# Mutating an antibody against the DnaJ J domain

The target is the J domain of chaperone protein DnaJ from Actinobacillus pleuropneumoniae serotype 5b.

Target sequence: DYYEVLGLQKGASENDIKRAYKRLASKHHPDKNQGSKDAEEKFKEINEAYEVLGDAEKRAAYDQYG

Starting antibody Fv, with heavy (HC) and light (LC) chains each numbered sequentially: VH: QVQLQESGPGLVKPSETLSLTCTVSGGLIIGGVYILGWIRQPPGKGLEWIGSIDFLRDTYYNPSLKSRVTISVDTSKNQFSLKMNSMTAADTAVYYCARGDLIVPEKNEDLLAYPFDYWGQGTLVTVSS VL: QSALTQPPSVSGAPGQRVAISCTGSSANIGAGYYVHWYQQLPRTAPKLLIYGNNKRPSGVPDRFSGSQSGTSASLVITGLQPEDEADYFCQSIDDSGLLAVFGTGTKVTVL

Modelled complex:
């Protein structure tokens, strides 16, 4: 669940989603975690979630089917 | 190594618009987690933050300058820019561009810190009266 | 208006300890925002010296240390050396949201 990946609930605002993404992307960025595989996997999950939830049309489709 | 270089005019007439560009080399403006900022320092005085733009293109401006400042990014040139309208003698300063790659959660993890760990060498802008 | 106040100057002999205060308010340091410190050598750009209250970037000697308590922060330089003669600025954020606010600056003179 993309909301769980960002630590959010489904009713989150666009600003909450963006803020959560910035915080998690900063925390798990491979450059800041010595290239850790765990950080890379988290970073990919976070980016995938934001690609959908950070776009209004993709988010609406996800909320309908997901 | 990330390097930043300011470019633009050193002399601006009162009431005109300052336009400065910062070229980033050794690091991408796309695909990372960072903040880009403009800071100025009047001769013999302290540092004043003008504004910033982050990796998601959100902009943040000093409230005292917000009405006349615009910061933008040109990813094709790996550059970001400052425009400041209505210049006066009080705007004479060394202008620095800066970049923060050490974006860390604040104490309560709901806030982000933006220390600037890369700075350009600065460019003096004089507003002639 | 920025609210982070520093002493205008401090001085010390080589080998001594100097401390630079950064005094804020409940709206910035007292709200729990981290403090960062910059060193600015004469006619150069600032350089990040301390971030997150007390962390040193790679290449910064361990004689530089930072701390925070209440509404204030402190930068301590031990074993003062001639090359430490510079201006030092603290920086934080305030409650008006994600603004960078700099301290008034402190000139360190090595006697």
């Amino acid at each position: 669940d993309y909301y769980e990946v960002l630590g959010l609930q489904k009713g989150a605002s666009e600003n909450d989603i963006k803020r959560a993404y910035k915080r998690l992307a900063s925390k798990h960025h491979p450059d800041k975690n010595q290239g850790s595989k765990d950080a890379e996997e988290k970073f990919k999950e976070i980016n995938e979630a934001y690609e959908v939830l950070g776009d209004a049309e993709k988010r609406a489709a996800y909320d309908q089917y997901g | 190594q990330v390097q930043l270089q300011e470019s633009g005019p050193g002399l601006v007439k009162p009431s005109e618009t300052l336009s400065l560009t910062c070229t980033v080399s050794g690091g991408l403006i796309i695909g990372g987690v960072y903040i880009l900022g403009w800071i100025r320092q009047p001769p013999g005085k302290g540092l004043e933050w003008i504004g910033s733009i982050d990796f998601l293109r959100d902009t943040y401006y000093n409230p005292s300058l917000k009405s006349r400042v615009t910061i933008s990014v040109d990813t094709s040139k790996n550059q970001f820019s400052l425009k400041m309208n209505s210049m006066t003698a009080a705007d004479t300063a060394v202008y620095y561009c800066a970049r923060g790659d050490l974006i860390v959660p604040e104490k309560n993890e709901d806030l982000l810190a933006y220390p600037f760990d890369y700075w350009g060498q600065g460019t003096l802008v004089t507003v002639s009266s | 208006q920025s609210a982070l106040t520093q002493p205008p100057s401090v001085s010390g002999a080589p080998g001594q300890r100097v401390a630079i205060s950064c005094t804020g308010s409940s709206a910035n340091i007292g709200a729990g925002y981290y403090v960062h410190w910059y060193q600015q050598l004469p006619r150069t750009a600032p350089k990040l010296l301390i971030y997150g209250n007390n962390k040193r970037p790679s290449g910064v000697p361990d004689r530089f240390s930072g701390s925070q308590s209440g509404t204030s922060a402190s930068l301590v330089i031990t074993g003062l050396q001639p090359e430490d003669e510079a201006d030092y600025f603290c920086q934080s954020i305030d409650d008006s949201g994600l603004l960078a606010v700099f301290g008034t600056g402190t000139k360190v003179t090595v006697l």

Every structure and binding effect described here is a computational prediction, not a measurement.

## Design 1: LC D to E at position 94 and L to T at position 99

Problem: Should these two CDR-L3 mutations make the antibody bind worse than the starting design?

Solution: No, it is predicted to bind better. The starting antibody has no reliable placement on the target, whereas this one settles into a pose. Neither the longer acid, LC E94, nor the more polar LC T99 touches the target consistently, so direct contacts don't explain the gain. This design becomes the current lead.

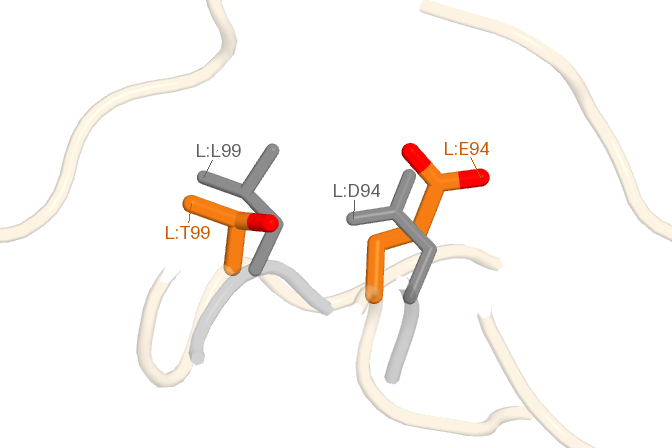
LC D94 to E and L99 to T, with the old binder overlaid on the new pose: old side chains are gray, new ones orange, and target residues blue when near enough to draw (none here). Here and below, any dashes link polar atoms that lie close in one sampled model; a bond that most other predictions lack is treated as absent in the text.

## Design 2: HC V to T at position 33 and L to Y at position 112

Problem: True or false: these mutations in CDR-H1 and CDR-H3 cost the current lead some binding.

Solution: True, predicted binding drops. In the lead, HC V33 rests against target A25, S26, H29 and F43, and HC L112 against target K22. The variant has no dependable pose. Both mutations bring a hydroxyl into a nonpolar contact, so either could be responsible, and neither is kept.

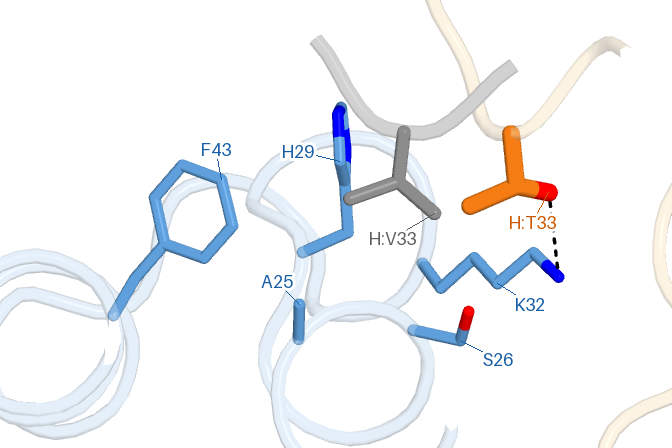
HC V33 to T, beside target A25, S26, H29, K32 and F43.

## Design 3: LC G to S at position 97

Problem: Is adding this small side chain to CDR-L3 a gain or a loss?

Solution: A predicted loss, so the lead stands. LC G97 has no lasting contact with the target, yet serine leaves the pose uncertain. Any cause is probably indirect, perhaps a change in loop shape.

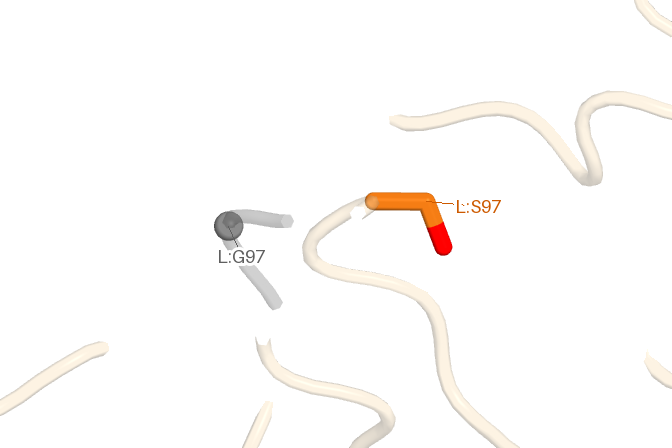
LC G97 to S, overlaid on the lead's pose, with no target residue nearby.

## Design 4: HC F to Y at position 55 and I to L at position 103

Problem: Which way does binding move with these conservative mutations in CDR-H2 and CDR-H3?

Solution: Sharply downward, in the prediction. HC F55 packs against target Y21 and K22, while HC I103 only grazes target S26. The variant loses its defined pose and is dropped. Tyrosine's hydroxyl may be hard to accommodate, though the two mutations aren't separated here.

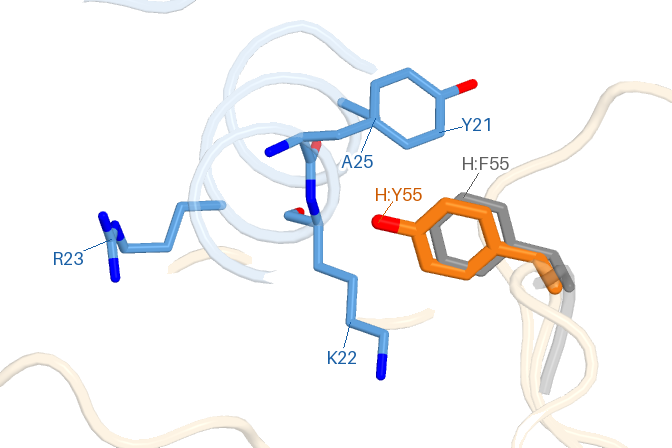
HC F55 to Y, overlaid on the lead's pose, with target Y21, K22, R23 and A25.

## Design 5: HC F to H at position 55 and E to Q at position 109

Problem: Does this pair give the target a stronger partner than the current lead?

Solution: No, a far weaker one is predicted. Histidine offers a smaller, more polar ring where HC F55 meets target Y21 and K22. In CDR-H3, glutamine removes the charge behind HC E109's salt bridge to target K27. Either change could explain why no convincing pose emerges, and the lead stays.

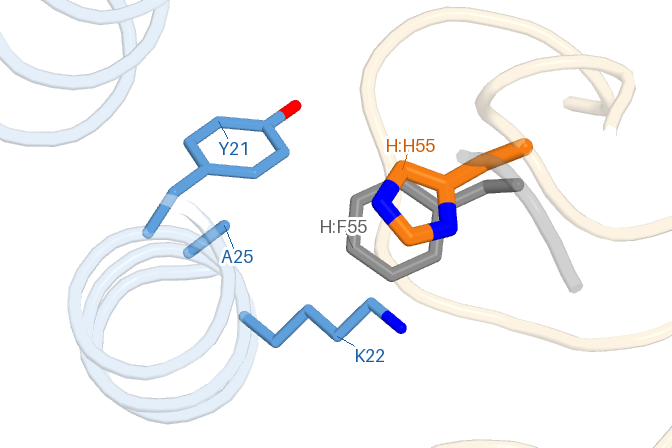
HC F55 to H, near target Y21, K22 and A25.

## Design 6: HC F to L at position 55

Problem: Is this single CDR-H2 mutant predicted to be the better binder?

Solution: No, it is predicted to be far worse. The packing of HC F55 on target Y21 and K22 gives way to an unresolved pose. Leucine is also hydrophobic, so greasiness alone seems insufficient: the size and flat face of the phenyl ring probably matter. Phenylalanine stays.

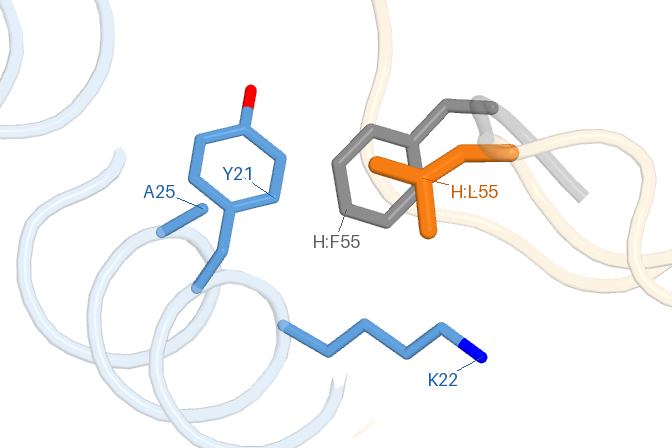
HC F55 to L, facing target Y21, K22 and A25.

## Design 7: HC E to Y at position 109 and D to I at position 110

Problem: Should replacing these two CDR-H3 acids weaken binding relative to the current lead?

Solution: Yes, it is expected to be much weaker. In the lead, HC E109 forms a salt bridge with target K27, and HC D110 another with target R23. Uncharged replacements can make neither, which plausibly explains the loss of a reliable pose on this basic helix. The acids stay.

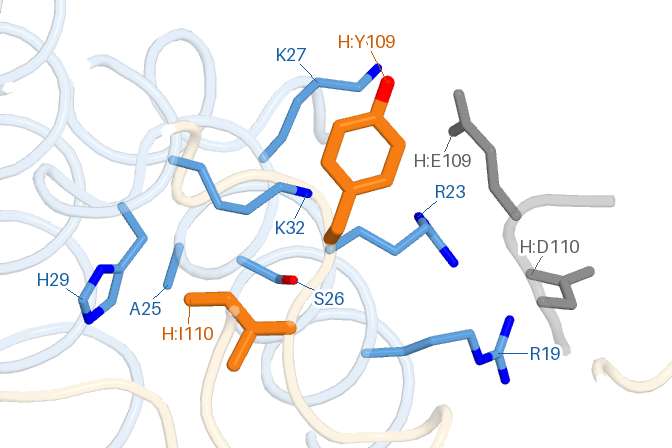
HC E109 to Y and D110 to I, overlaid on the lead's pose, with target residues including R19, R23 and K27.

## Design 8: HC L to W at position 56

Problem: True or false: this larger CDR-H2 side chain costs binding.

Solution: True, and the computed loss is large. HC L56 nestles among target K18, Y21, K22 and Y50. With tryptophan, the antibody has no clear placement, suggesting that the double ring is too bulky for the site. The lead keeps leucine.

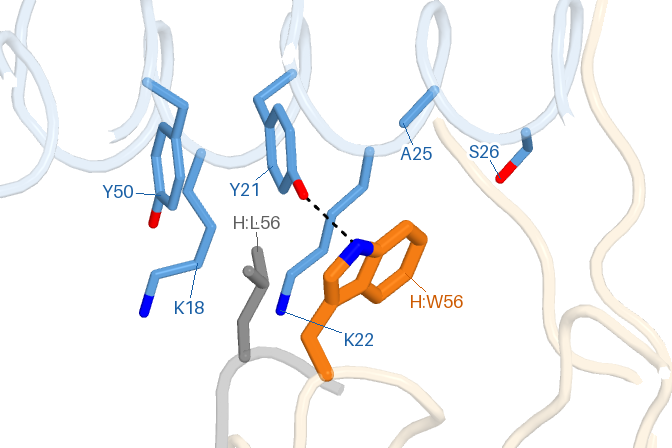
HC L56 to W, among target residues including K18, Y21, K22 and Y50.

## Design 9: HC F to W at position 55 and D to G at position 110

Problem: Do a bigger ring in CDR-H2 and a glycine in CDR-H3 add up to a gain or a loss?

Solution: A large predicted loss. Tryptophan may crowd target Y21 and K22 where HC F55 fits, while glycine gives up HC D110's salt bridge to target R23 and may loosen the loop. No trustworthy pose remains to tell these effects apart. Both mutations are discarded.

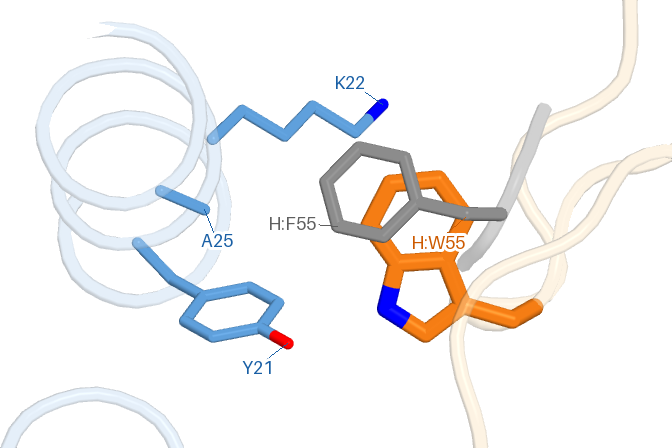
HC F55 to W, beside target Y21, K22 and A25.

## Design 10: HC A to D at position 113

Problem: In which direction does this extra CDR-H3 acid move binding?

Solution: Upward: predicted binding improves greatly. Neither alanine nor aspartate at HC 113 holds a contact with the target, but neighboring HC L112 now also packs against target R23. The aspartate may favor a useful loop shape, or attract the basic helix from a distance. This design becomes the current lead.

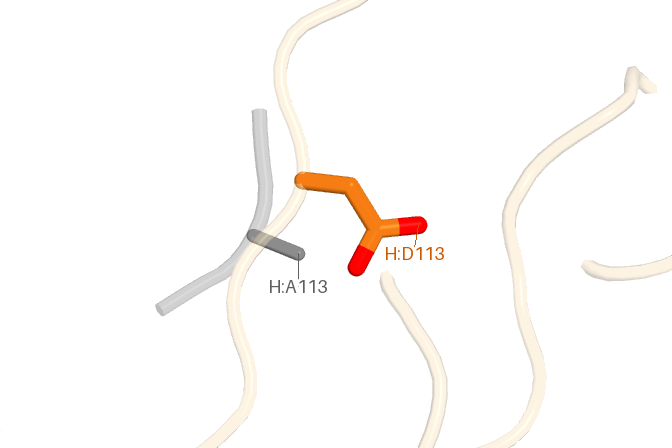
HC A113 to D, with no target residue close enough to draw.

## Design 11: LC G to S at position 97

Problem: With HC D113 in place, does this CDR-L3 mutation give the target a stronger partner?

Solution: No, the modelled partner is equivalent, and the lead is unchanged. Neither residue at LC 97 engages the target steadily. The same mutation is unfavorable in design 3, so its effect appears to depend on the rest of the antibody.

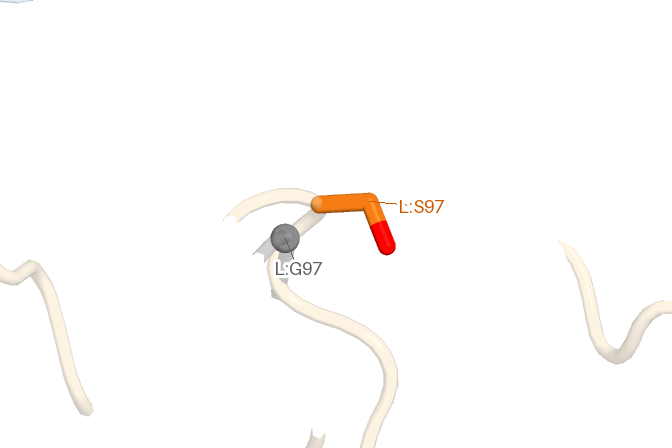
LC G97 to S, with no target residue in range.

## Design 12: HC Y to Q at position 60 and LC S to D at position 96

Problem: Is this CDR-H2 and CDR-L3 variant predicted to be the better binder?

Solution: No, it is predicted to be comparable. HC Y60's hydrogen bond to target K22 disappears, while LC 96, previously without a steady contact, gains a backbone hydrogen bond to target R19. The two may offset each other, or both may matter little. Neither is carried forward.

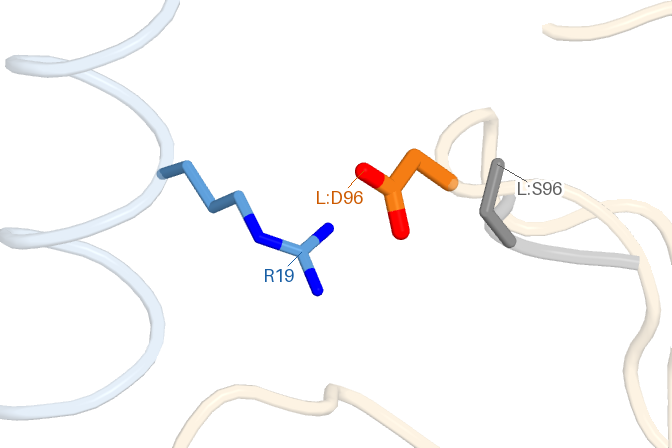
LC S96 to D, next to target R19.

## Design 13: HC L to F at position 102

Problem: Should a ring at this CDR-H3 position make binding worse than the current lead's?

Solution: No, it is expected to be about the same. Both residues make backbone hydrogen bonds with target S26 and K32, which may be why the side chain can change. HC E109 adds a backbone hydrogen bond to target R23 without evident benefit. The lead stands.

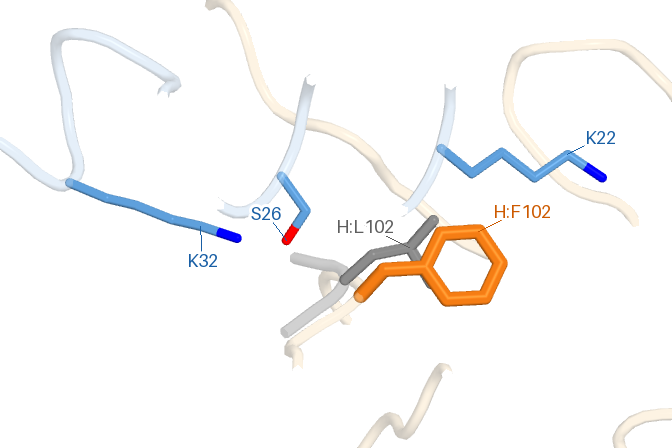
HC L102 to F, with target K22, S26 and K32.

## Design 14: HC F to L at position 55 and L to V at position 56

Problem: True or false: shrinking these CDR-H2 neighbors sacrifices some binding.

Solution: True, computed binding falls, and the pair is dropped. HC L55 still meets target Y21 and K22, and HC V56 still meets target K18, Y21, K22 and Y50. The partners are unchanged, but smaller side chains probably fill the space less snugly.

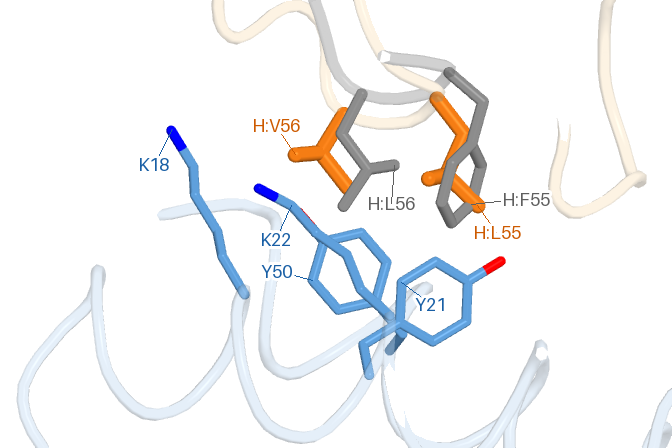
HC F55 to L and L56 to V, against target K18, Y21, K22 and Y50.

## Design 15: HC F to L at position 55 and I to F at position 103

Problem: Is removing a ring from CDR-H2 while adding one to CDR-H3 a gain or a loss?

Solution: A predicted loss. HC L55 only brushes target Y21 and K22, where phenylalanine packs. HC 103 goes from grazing target S26 and K32 to a backbone hydrogen bond with S26. Given design 6, leucine is the likelier cause. The lead stays.

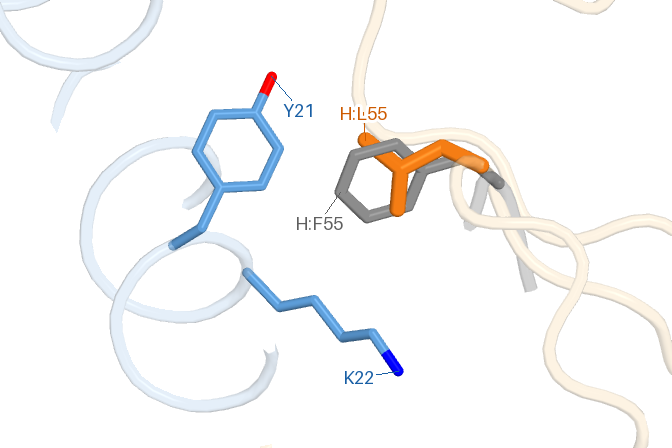
HC F55 to L, beside target Y21 and K22.

## Design 16: HC I to P at position 30 and G to D at position 32

Problem: Which way do these two CDR-H1 mutations shift binding?

Solution: Upward: modelled binding improves. Where HC G32 merely skims target H29, HC D32 hydrogen bonds to it, despite sitting near the like charge of target D31. HC 30 makes no steady contact before or after, though proline may stiffen the loop. HC E109 also gains a backbone hydrogen bond to target R23. Neither mutation can take sole credit, and both join the lead.

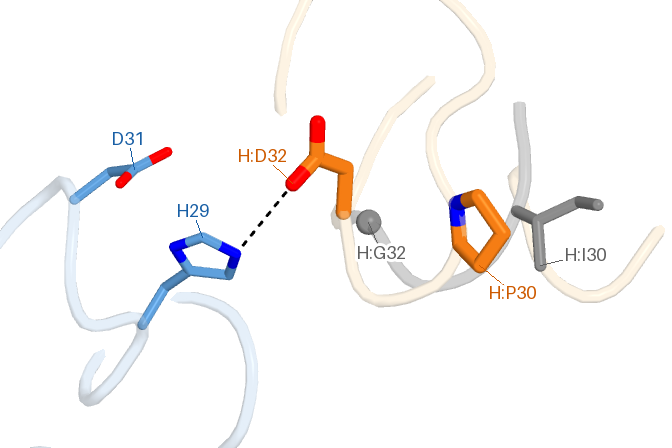
HC I30 to P and G32 to D, with target H29 and D31.

## The resulting antibody

Design 16 is the best overall, carrying LC E94 and T99 with HC P30, D32 and D113. It is predicted to bind far better than the start, with moderate confidence in the interface.

Final sequence: VH: QVQLQESGPGLVKPSETLSLTCTVSGGLIPGDVYILGWIRQPPGKGLEWIGSIDFLRDTYYNPSLKSRVTISVDTSKNQFSLKMNSMTAADTAVYYCARGDLIVPEKNEDLLDYPFDYWGQGTLVTVSS VL: QSALTQPPSVSGAPGQRVAISCTGSSANIGAGYYVHWYQQLPRTAPKLLIYGNNKRPSGVPDRFSGSQSGTSASLVITGLQPEDEADYFCQSIEDSGLTAVFGTGTKVTVL

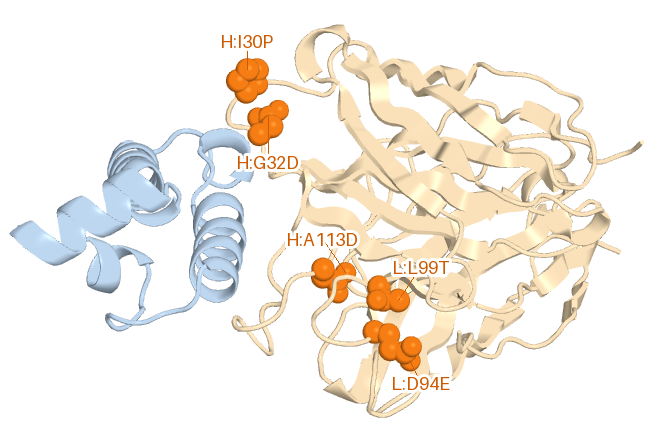
The final complex, with the target pale blue, the antibody pale orange, and side chains that differ from the start as orange spheres.

## What this target wants from a binder

The predictions favor closely fitted hydrophobic side chains: phenylalanine at HC 55 against target Y21 and K22, and leucine at HC 56, which also reaches target K18 and Y50. HC V33 covers target A25 and S26, while HC L102, V104 and L112 between them lie against target R19, K22 and R23, whose long side chains offer nonpolar surface as well as charge.

Around that packing, they favor acids. HC D54 and D58 pair with target K22, HC D58 also with target K18, and HC E109 with target K27. HC D32 hydrogen bonds to target H29, and HC D110 ends up with a backbone hydrogen bond to target R19. HC D113 gives the clearest predicted gain without any steady contact of its own.

The predictions argue against replacing HC F55, putting tryptophan at HC 56, or removing the acids at HC 109 and 110 together. HC 60, HC 102 and LC 96 look more tolerant, at least of the mutations tried.